# Mutations in a minibinder against a molybdopterin synthase sulfur carrier subunit

The target was the molybdopterin synthase sulfur carrier subunit from Rotaria.

Target sequence: MSSIQVTILYFGRLRELVGTSSEKLDFDPSISYTSQTILARIIENRPILKSILISNCFRLAVNQEYLPESDFVKFNKQSEIALLPPFGGG

Starting binder: GPYEGFTAEELIYIIRVFPGPGEEVALFARAVRAYLYVLLREGKLTAEQVERAIEEVKKKRREYEGKYDVKNFTRFIKELEELLEKVRAQ

Co-folded model of the target and the binder:
């Protein structure tokens, strides 16, 4: 009841750095998350990702929809999070 | 990040979630096209994958048509159709 496994998708350089295209990570289904708190959870699980995610202004998609930085989301067992690099700016 | 790290399936996913419609669509299209051409040169891009990419961009155009200027989506579709011809010629 206190947690569920959410799928994290790693593309490109992230996939190479982590060594897998996806993994399951525990989230609390009763909590409303923002982009910042999602990234913090991912970095807590994989500290090596901190510099690349922060310095490159990565964005998030949840369930194949872009998550604006000011929005909240709650997760369920079917949820997935994709880490997206910026385009055009690098 | 370097273009050669992305797969065709990752690029199709990114097209699906990209939050148009503004002027950033042209920058996005240029970046994705560059990645797709890397995959073409490496023999890692199929006609079916390019057809799926075209359909995803057409869905975005339909979503914004009537509300925003969609000429950058139309241009992107034409560029992907040119890429499709190159893939089929291999």
């Amino acid at each position: 009841m206190s947690s569920i496994q959410v799928t994290i998708l790693y593309f490109g350089r992230l996939r190479e750095l982590v060594g897998t295209s996806s993994e399951k990570l525990d989230f609390d289904p009763s909590i409303s998350y923002t982009s910042q708190t999602i990234l913090a959870r991912i970095i807590e699980n994989r500290p090596i990702l901190k510099s690349i995610l922060i310095s490159n202004c990565f964005r998030l998609a949840v369930n194949q929809e872009y998550l604006p930085e000011s929005d909240f989301v709650k997760f369920n067992k079917q949820s997935e999070i994709a880490l997206l690099p910026p385009f055009g700016g690098g | 990040g370097p273009y050669e790290g992305f797969t065709a399936e990752e690029l199709i996913y990114i097209i699906r979630v990209f939050p148009g419609p503004g002027e950033e669509v042209a920058l996005f299209a240029r970046a994705v096209r560059a990645y797709l051409y890397v995959l073409l040169r490496e023999g890692k891009l199929t006609a079916e994958q390019v057809e799926r990419a075209i359909e995803e961009v057409k869905k975005k155009r339909r979503e914004y048509e009537g509300k925003y200027d969609v000429k950058n989506f139309t241009r992107f579709i034409k560029e992907l159709e040119e890429l499709l011809e190159k893939v089929r010629a291999q």

Binding was never measured, and every structure and outcome below is a computed prediction.

## Helix 1 and its neighbors

The first design was I14A+L27I+R52E. Binder Ile14 had packed against target Phe11 and Phe87, Leu27 lay on target Gly88, and Arg52 had no lasting contact. Scoring suggested poorer binding than the start, which remained the working design. Ile27 still met target Gly88, but Ala14 no longer reached target Phe11, and binder Val17 left target Leu84. Thinner hydrophobic packing may have contributed.

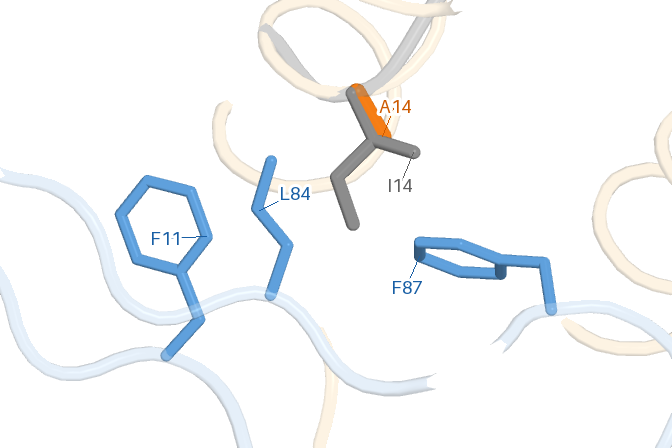
Close-up of I14A with target Phe11, Leu84 and Phe87, showing the old side chain in gray, the new in orange and target residues in blue. In every panel, a dashed line is a polar contact in that particular model; only those that persist from model to model count as bonds in the text.

G5Q+V17N replaced binder Gly5, whose backbone hydrogen-bonded to target Arg15, and Val17, which sat against target Ala61, Gln64 and Leu84. The mutant was expected to bind far less avidly than the working design. The backbone bond survived, but the binder shifted and Asn17 touched only target Ala61. A polar amide probably suited this largely nonpolar site poorly.

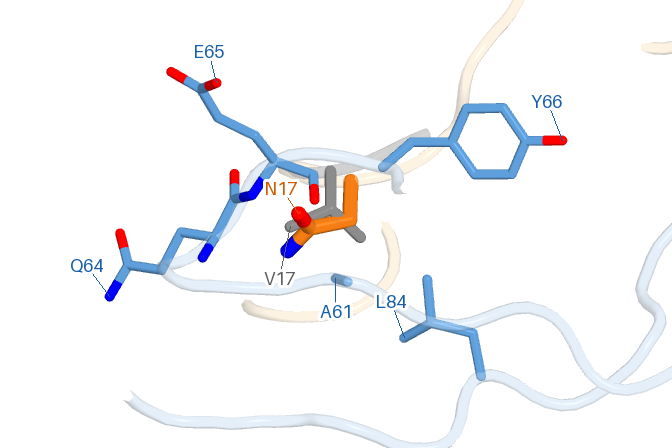
Close-up of V17N with target Ala61, Gln64, Glu65, Tyr66 and Leu84.

P2S+E10D+I14A altered binder Pro2, which grazed target Arg13, along with Glu10 and Ile14. Glu10 had packed on target Phe11, hydrogen-bonded to the Gly12 backbone and formed a salt bridge with Arg15. The prediction placed this design far below the working design. Ser2 made no stable contact and Ala14 again lost target Phe11, while Asp10 kept all the glutamate's interactions. The contacts did not explain so large a drop.

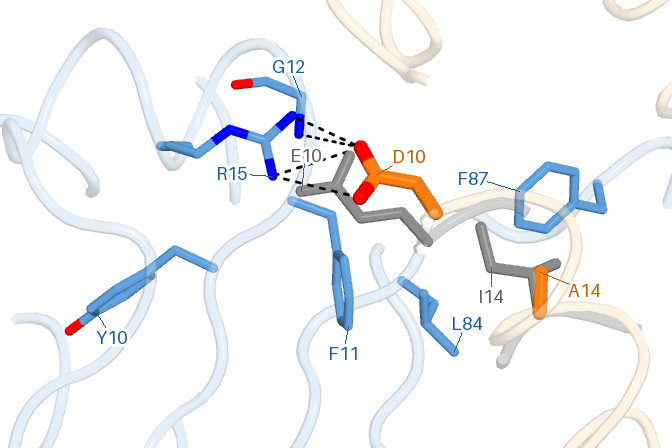
Close-up of E10D and I14A with target Tyr10, Phe11, Gly12, Arg15, Leu84 and Phe87.

F6I+I14V+F28W changed binder Phe6, which rested on target Phe11, Gly12 and Pro85, together with Ile14 and Phe28, both against target Phe87. Predicted engagement with the target faded. Val14 and Trp28 kept their predecessors' partners, whereas Ile6 only brushed target Gly12 and Arg15. The branched side chain apparently could not cover the same surface as a flat ring.

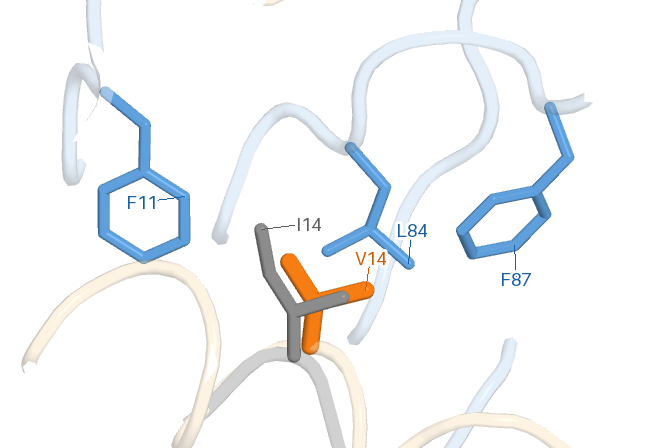
Close-up of I14V with target Phe11, Leu84 and Phe87.

E10Y+L27Y put tyrosines in place of binder Glu10, the partner of target Arg15, and Leu27, beside target Gly88. Scoring suggested much poorer binding. The model could not place the binder reliably, leaving no contacts to interpret. Tyrosine cannot form the salt bridge, and either ring may have been hard to accommodate.

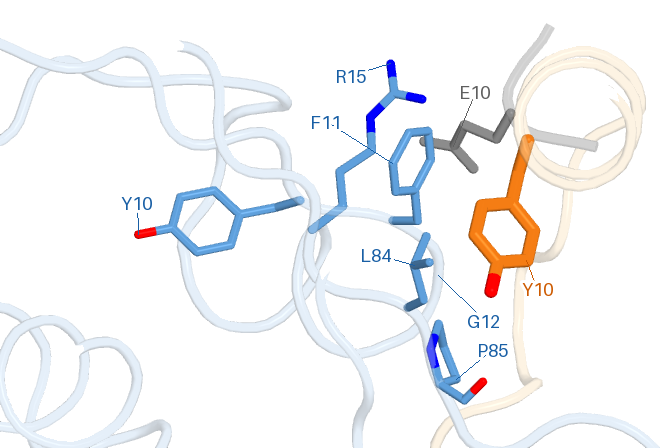
Close-up of E10Y with target Tyr10, Phe11, Gly12, Arg15, Leu84 and Pro85.

## The target's strands and C-terminal tail

V17T+F28Y+Y35V altered binder Val17, over the target's strands, and Phe28 and Tyr35, both on target Phe87. This mutant was predicted to bind far less avidly than the working design. Thr17 lost target Leu84 and Val35 fell out of contact, although Tyr28 kept target Phe87 and added a hydrogen bond to Arg59. The new polar contact apparently did not repay the lost packing.

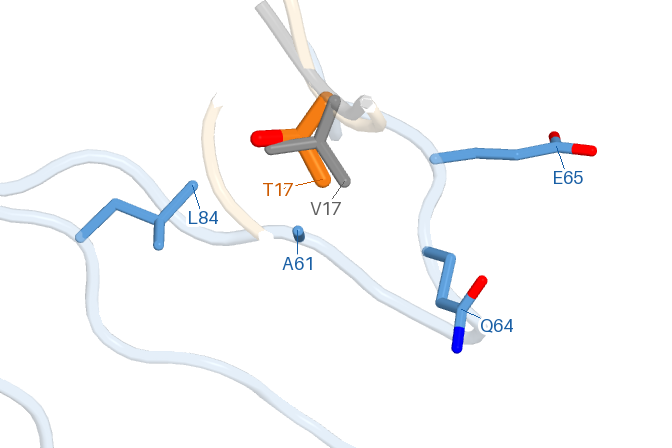
Close-up of V17T with target Ala61, Gln64, Glu65 and Leu84.

F6M+V17L+P19Y replaced binder Phe6 and Val17, on target Phe11 and Ala61 among others, and Pro19, which lay against target Tyr66. Scoring put it far below the working design. Leu17 and Tyr19 retained the old partners, but Met6 held only target Pro85, and binder Ile14 lost contact. Losing the ring at position 6, or adding bulk at 17 and 19, may have disturbed the seating of helix 1.

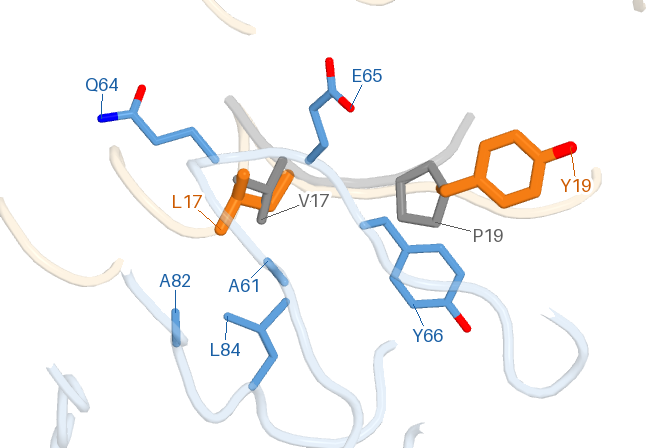
Close-up of V17L and P19Y with target Ala61, Gln64, Glu65, Tyr66, Ala82 and Leu84.

Y3F+I14A+L27I combined a mutation at binder Tyr3, which had no lasting contact, with the earlier ones at Ile14 (on target Phe11 and Phe87) and Leu27 (on target Gly88). Predicted engagement intensified, and this became the working design. Binder Phe3 and Pro2 packed on target Pro85, while Pro2, Phe18 and Ile27 met target Phe87. Ala14 made no stable contact, so a large residue there was dispensable in this setting. The contrast with I14A+L27I+R52E pointed toward Phe3 and new packing around the target's tail, although Y3F was never tested alone.

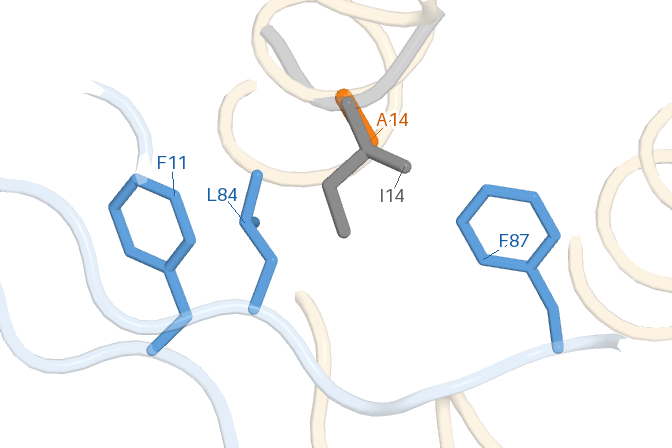
Close-up of I14A with target Phe11, Leu84 and Phe87.

## Helix 2 and the interface rim

R16K+I27A changed binder Arg16, now only grazing target Gln64, and Ile27, on target Phe87. Scoring suggested essentially unchanged binding, and the mutations were not kept. Lys16 packed against and hydrogen-bonded to target Gln64, while Ala27 lay on target Gly88. Either both positions were tolerant or small effects cancelled.

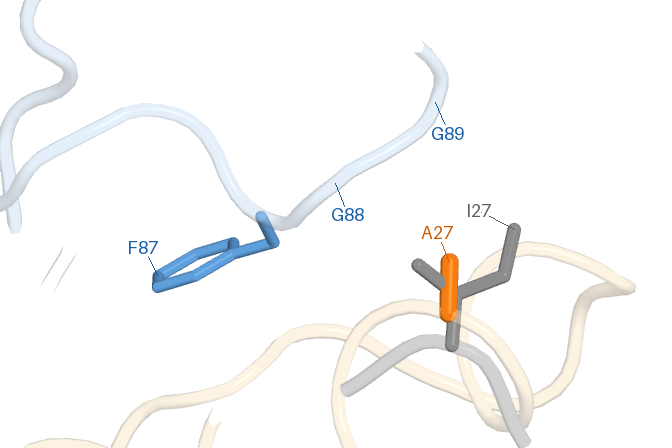
Close-up of I27A with target Phe87, Gly88 and Gly89.

P21V+A34R replaced binder Pro21 and Ala34, neither in steady contact with the target. The mutant was expected to bind more avidly and became the working design. The new side chains also stayed clear of the target, but binder Val17 and Pro19 gained target Phe87 as Pro2 lost it. Any benefit was probably indirect, perhaps through the shape of the loop after helix 1, and could not be assigned to either mutation.

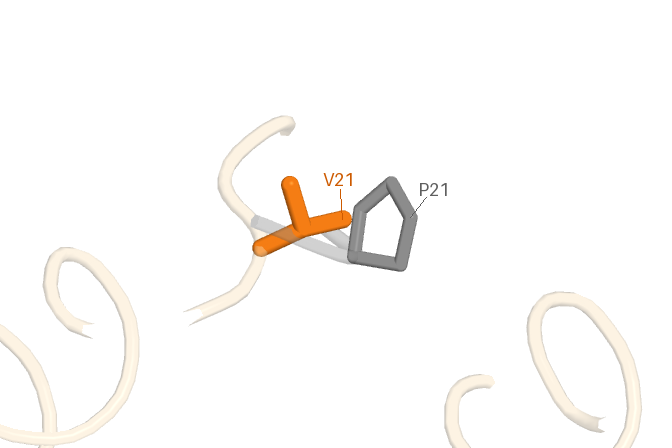
Close-up of P21V, with no target residue near enough to draw.

Y35Q+R52E changed binder Tyr35, by now away from target Phe87, and Arg52, also off the interface. The prediction placed it about level with the working design, which was retained. Neither new residue engaged the target, which probably explained the indifference even to a charge reversal.

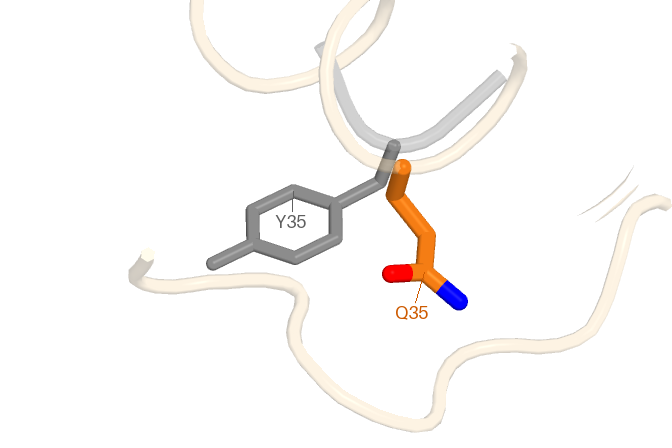
Close-up of Y35Q, with no target residue near enough to draw.

## The end of helix 1 and the following loop

Y13Q+I27Y replaced binder Tyr13, which packed on target Leu9, Phe11, Gln64 and Ala82 and hydrogen-bonded to Glu80, and Ile27, now on target Gly88. Predicted engagement fell sharply. The binder shifted, Gln13 kept only target Phe11, and Tyr27 met target Gly89. Binder Arg16 traded target Gln64 for a salt bridge with Glu80, which apparently could not replace the tyrosine's broad anchoring.

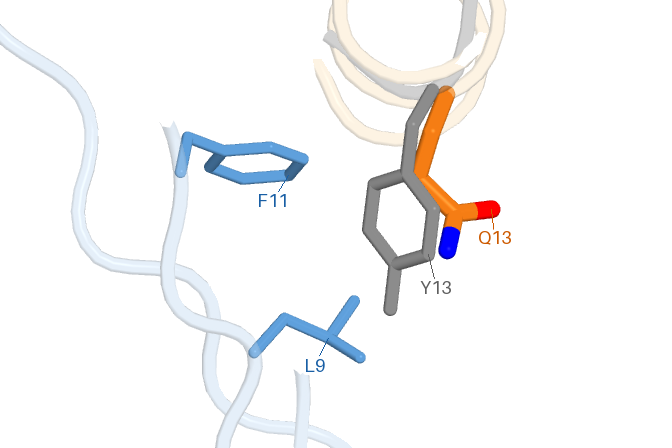
Close-up of Y13Q with target Leu9 and Phe11, the old binder overlaid on the new pose.

R16S+P19K+F28Q altered binder Arg16, hydrogen-bonded to target Gln64, Pro19, on target Tyr66 and Phe87, and Phe28, also on target Phe87. Scoring suggested poorer binding, and the working design stood. Ser16 hardly reached target Gln64, Gln28 stayed on target Phe87, and Lys19 lost Phe87 while approaching target Arg59. Repulsion between these positive charges and the missing hydrogen bond were both plausible costs.

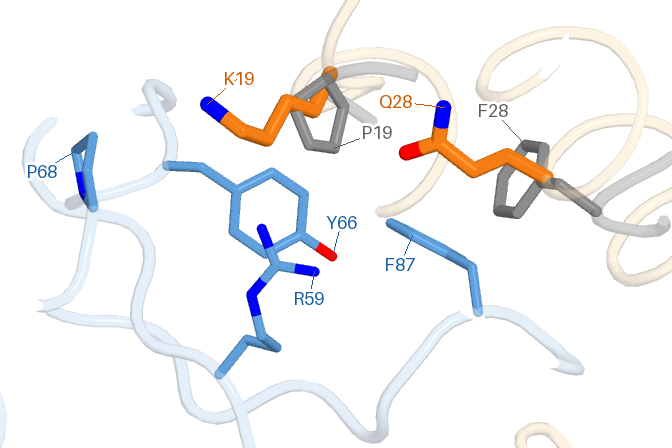
Close-up of P19K and F28Q with target Arg59, Tyr66, Pro68 and Phe87.

Y13L+V17M+P19W replaced binder Tyr13, Val17 and Pro19, which together spanned the target from Leu9 and Glu80 across Ala61 to Tyr66 and Phe87. The mutant was predicted to bind far less avidly, and the model found no dependable placement. All the new residues were hydrophobic, so shape and the tyrosine hydroxyl probably mattered beyond nonpolar character alone.

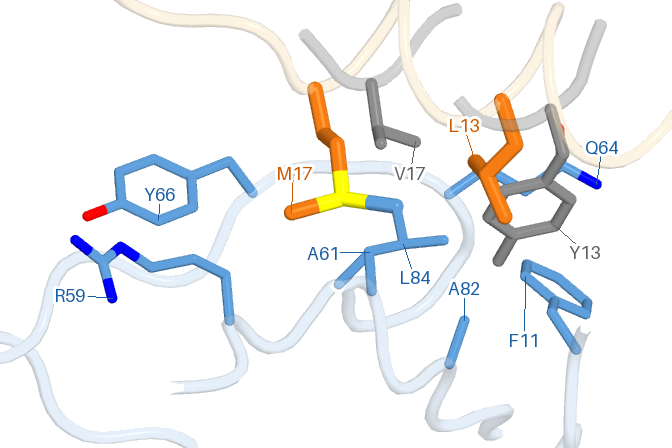
Close-up of V17M and Y13L with target Phe11, Arg59, Ala61, Gln64, Tyr66, Ala82 and Leu84.

## The binder's N-terminus and target Phe11–Arg15

G5S+E10G changed binder Gly5 and Glu10, both of which engaged target Arg15. Scoring placed it far below the working design, with the binder's position left uncertain. Glycine removed the carboxylate and may also have destabilized helix 1, though the serine could have contributed.

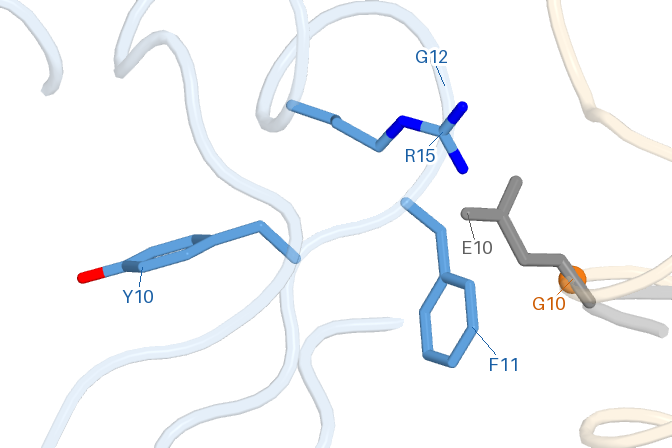
Close-up of E10G with target Tyr10, Phe11, Gly12 and Arg15.

E4P+F6K replaced binder Glu4, which skimmed target Gly12 and Arg13, and Phe6, now on target Phe11, Gly12, Leu84 and Pro85. Predicted engagement dropped steeply, and no trustworthy complex emerged. Lysine was probably ill suited to this nonpolar patch, and proline may have constrained the loop.

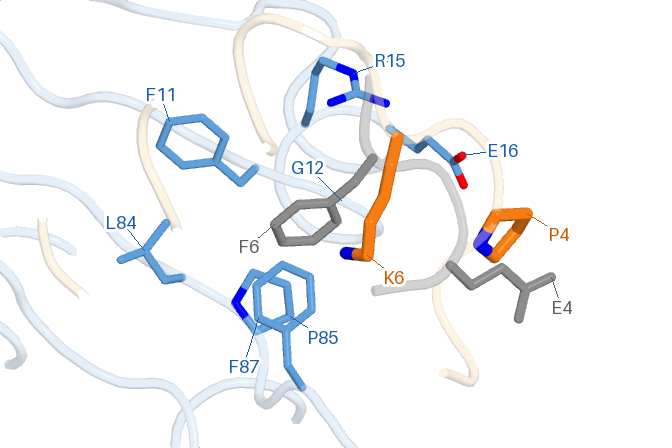
Close-up of F6K and E4P with target Phe11, Gly12, Arg15, Glu16, Leu84, Pro85 and Phe87.

F6T+E10D shortened binder Phe6, on that same patch, and Glu10, paired with target Arg15. Scoring suggested much poorer binding, so the working design was unchanged. Asp10 again preserved the glutamate's interactions, but Thr6 touched only target Phe87, and binder Pro2 moved from target Pro85 to Arg13, Phe58 and Pro86. Loss of the ring likely rearranged the N-terminal loop, although a cost from aspartate could not be excluded.

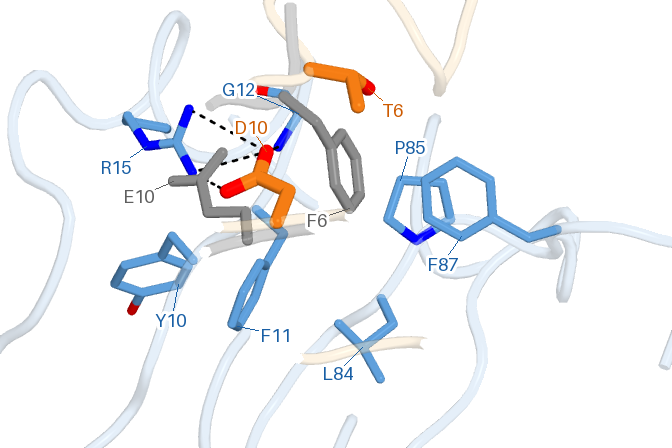
Close-up of E10D and F6T with target Tyr10, Phe11, Gly12, Arg15, Leu84, Pro85 and Phe87.

## Final design and target preferences

The best design carried Y3F+I14A+P21V+L27I+A34R. It was predicted to bind far better than the start, with a confidently modelled interface.

Final binder: GPFEGFTAEELIYAIRVFPGVGEEVAIFARAVRRYLYVLLREGKLTAEQVERAIEEVKKKRREYEGKYDVKNFTRFIKELEELLEKVRAQ

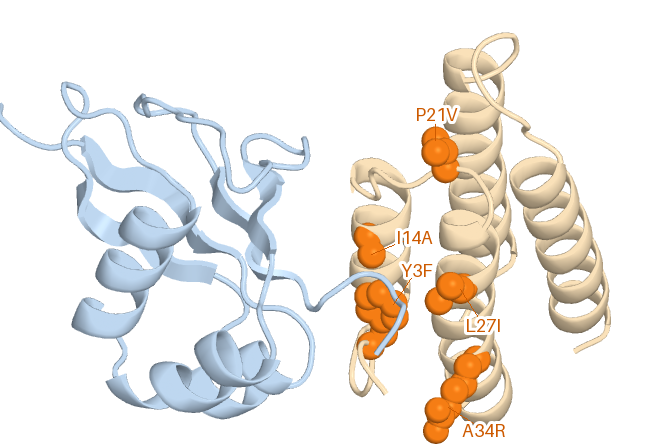
The final complex, with the target in pale blue, the binder in pale orange and side chains that differ from the start as orange spheres.

Because mutations were always combined, preferences at single positions remained inferences. The predictions favored a phenylalanine ring at binder position 6 over target Phe11, Gly12 and Pro85, and a tyrosine at 13 covering the target's strands and reaching Glu80. They favored glutamate at 10, holding target Arg15 and the Gly12 backbone, and a compact valine at 17 against target Ala61 and Gln64. Every design that changed one of these residues was predicted to bind worse, even with aspartate at 10 or leucine at 17.

Around this core, the predictions favored nonpolar packing on the target's tail, with binder Pro2 and Phe3 on target Pro85, and binder Phe18, Pro19 and Phe28 on target Phe87. A long hydrogen-bond donor at 16, arginine or lysine, suited target Gln64. Alanine was tolerated at 14 and 27 in the later designs, as were mutations at 35 and 52. The predictions argued against nonaromatic residues at 6 and 13, polar or larger residues at 17, tyrosine at 27, and positive charge at 19 near target Arg59.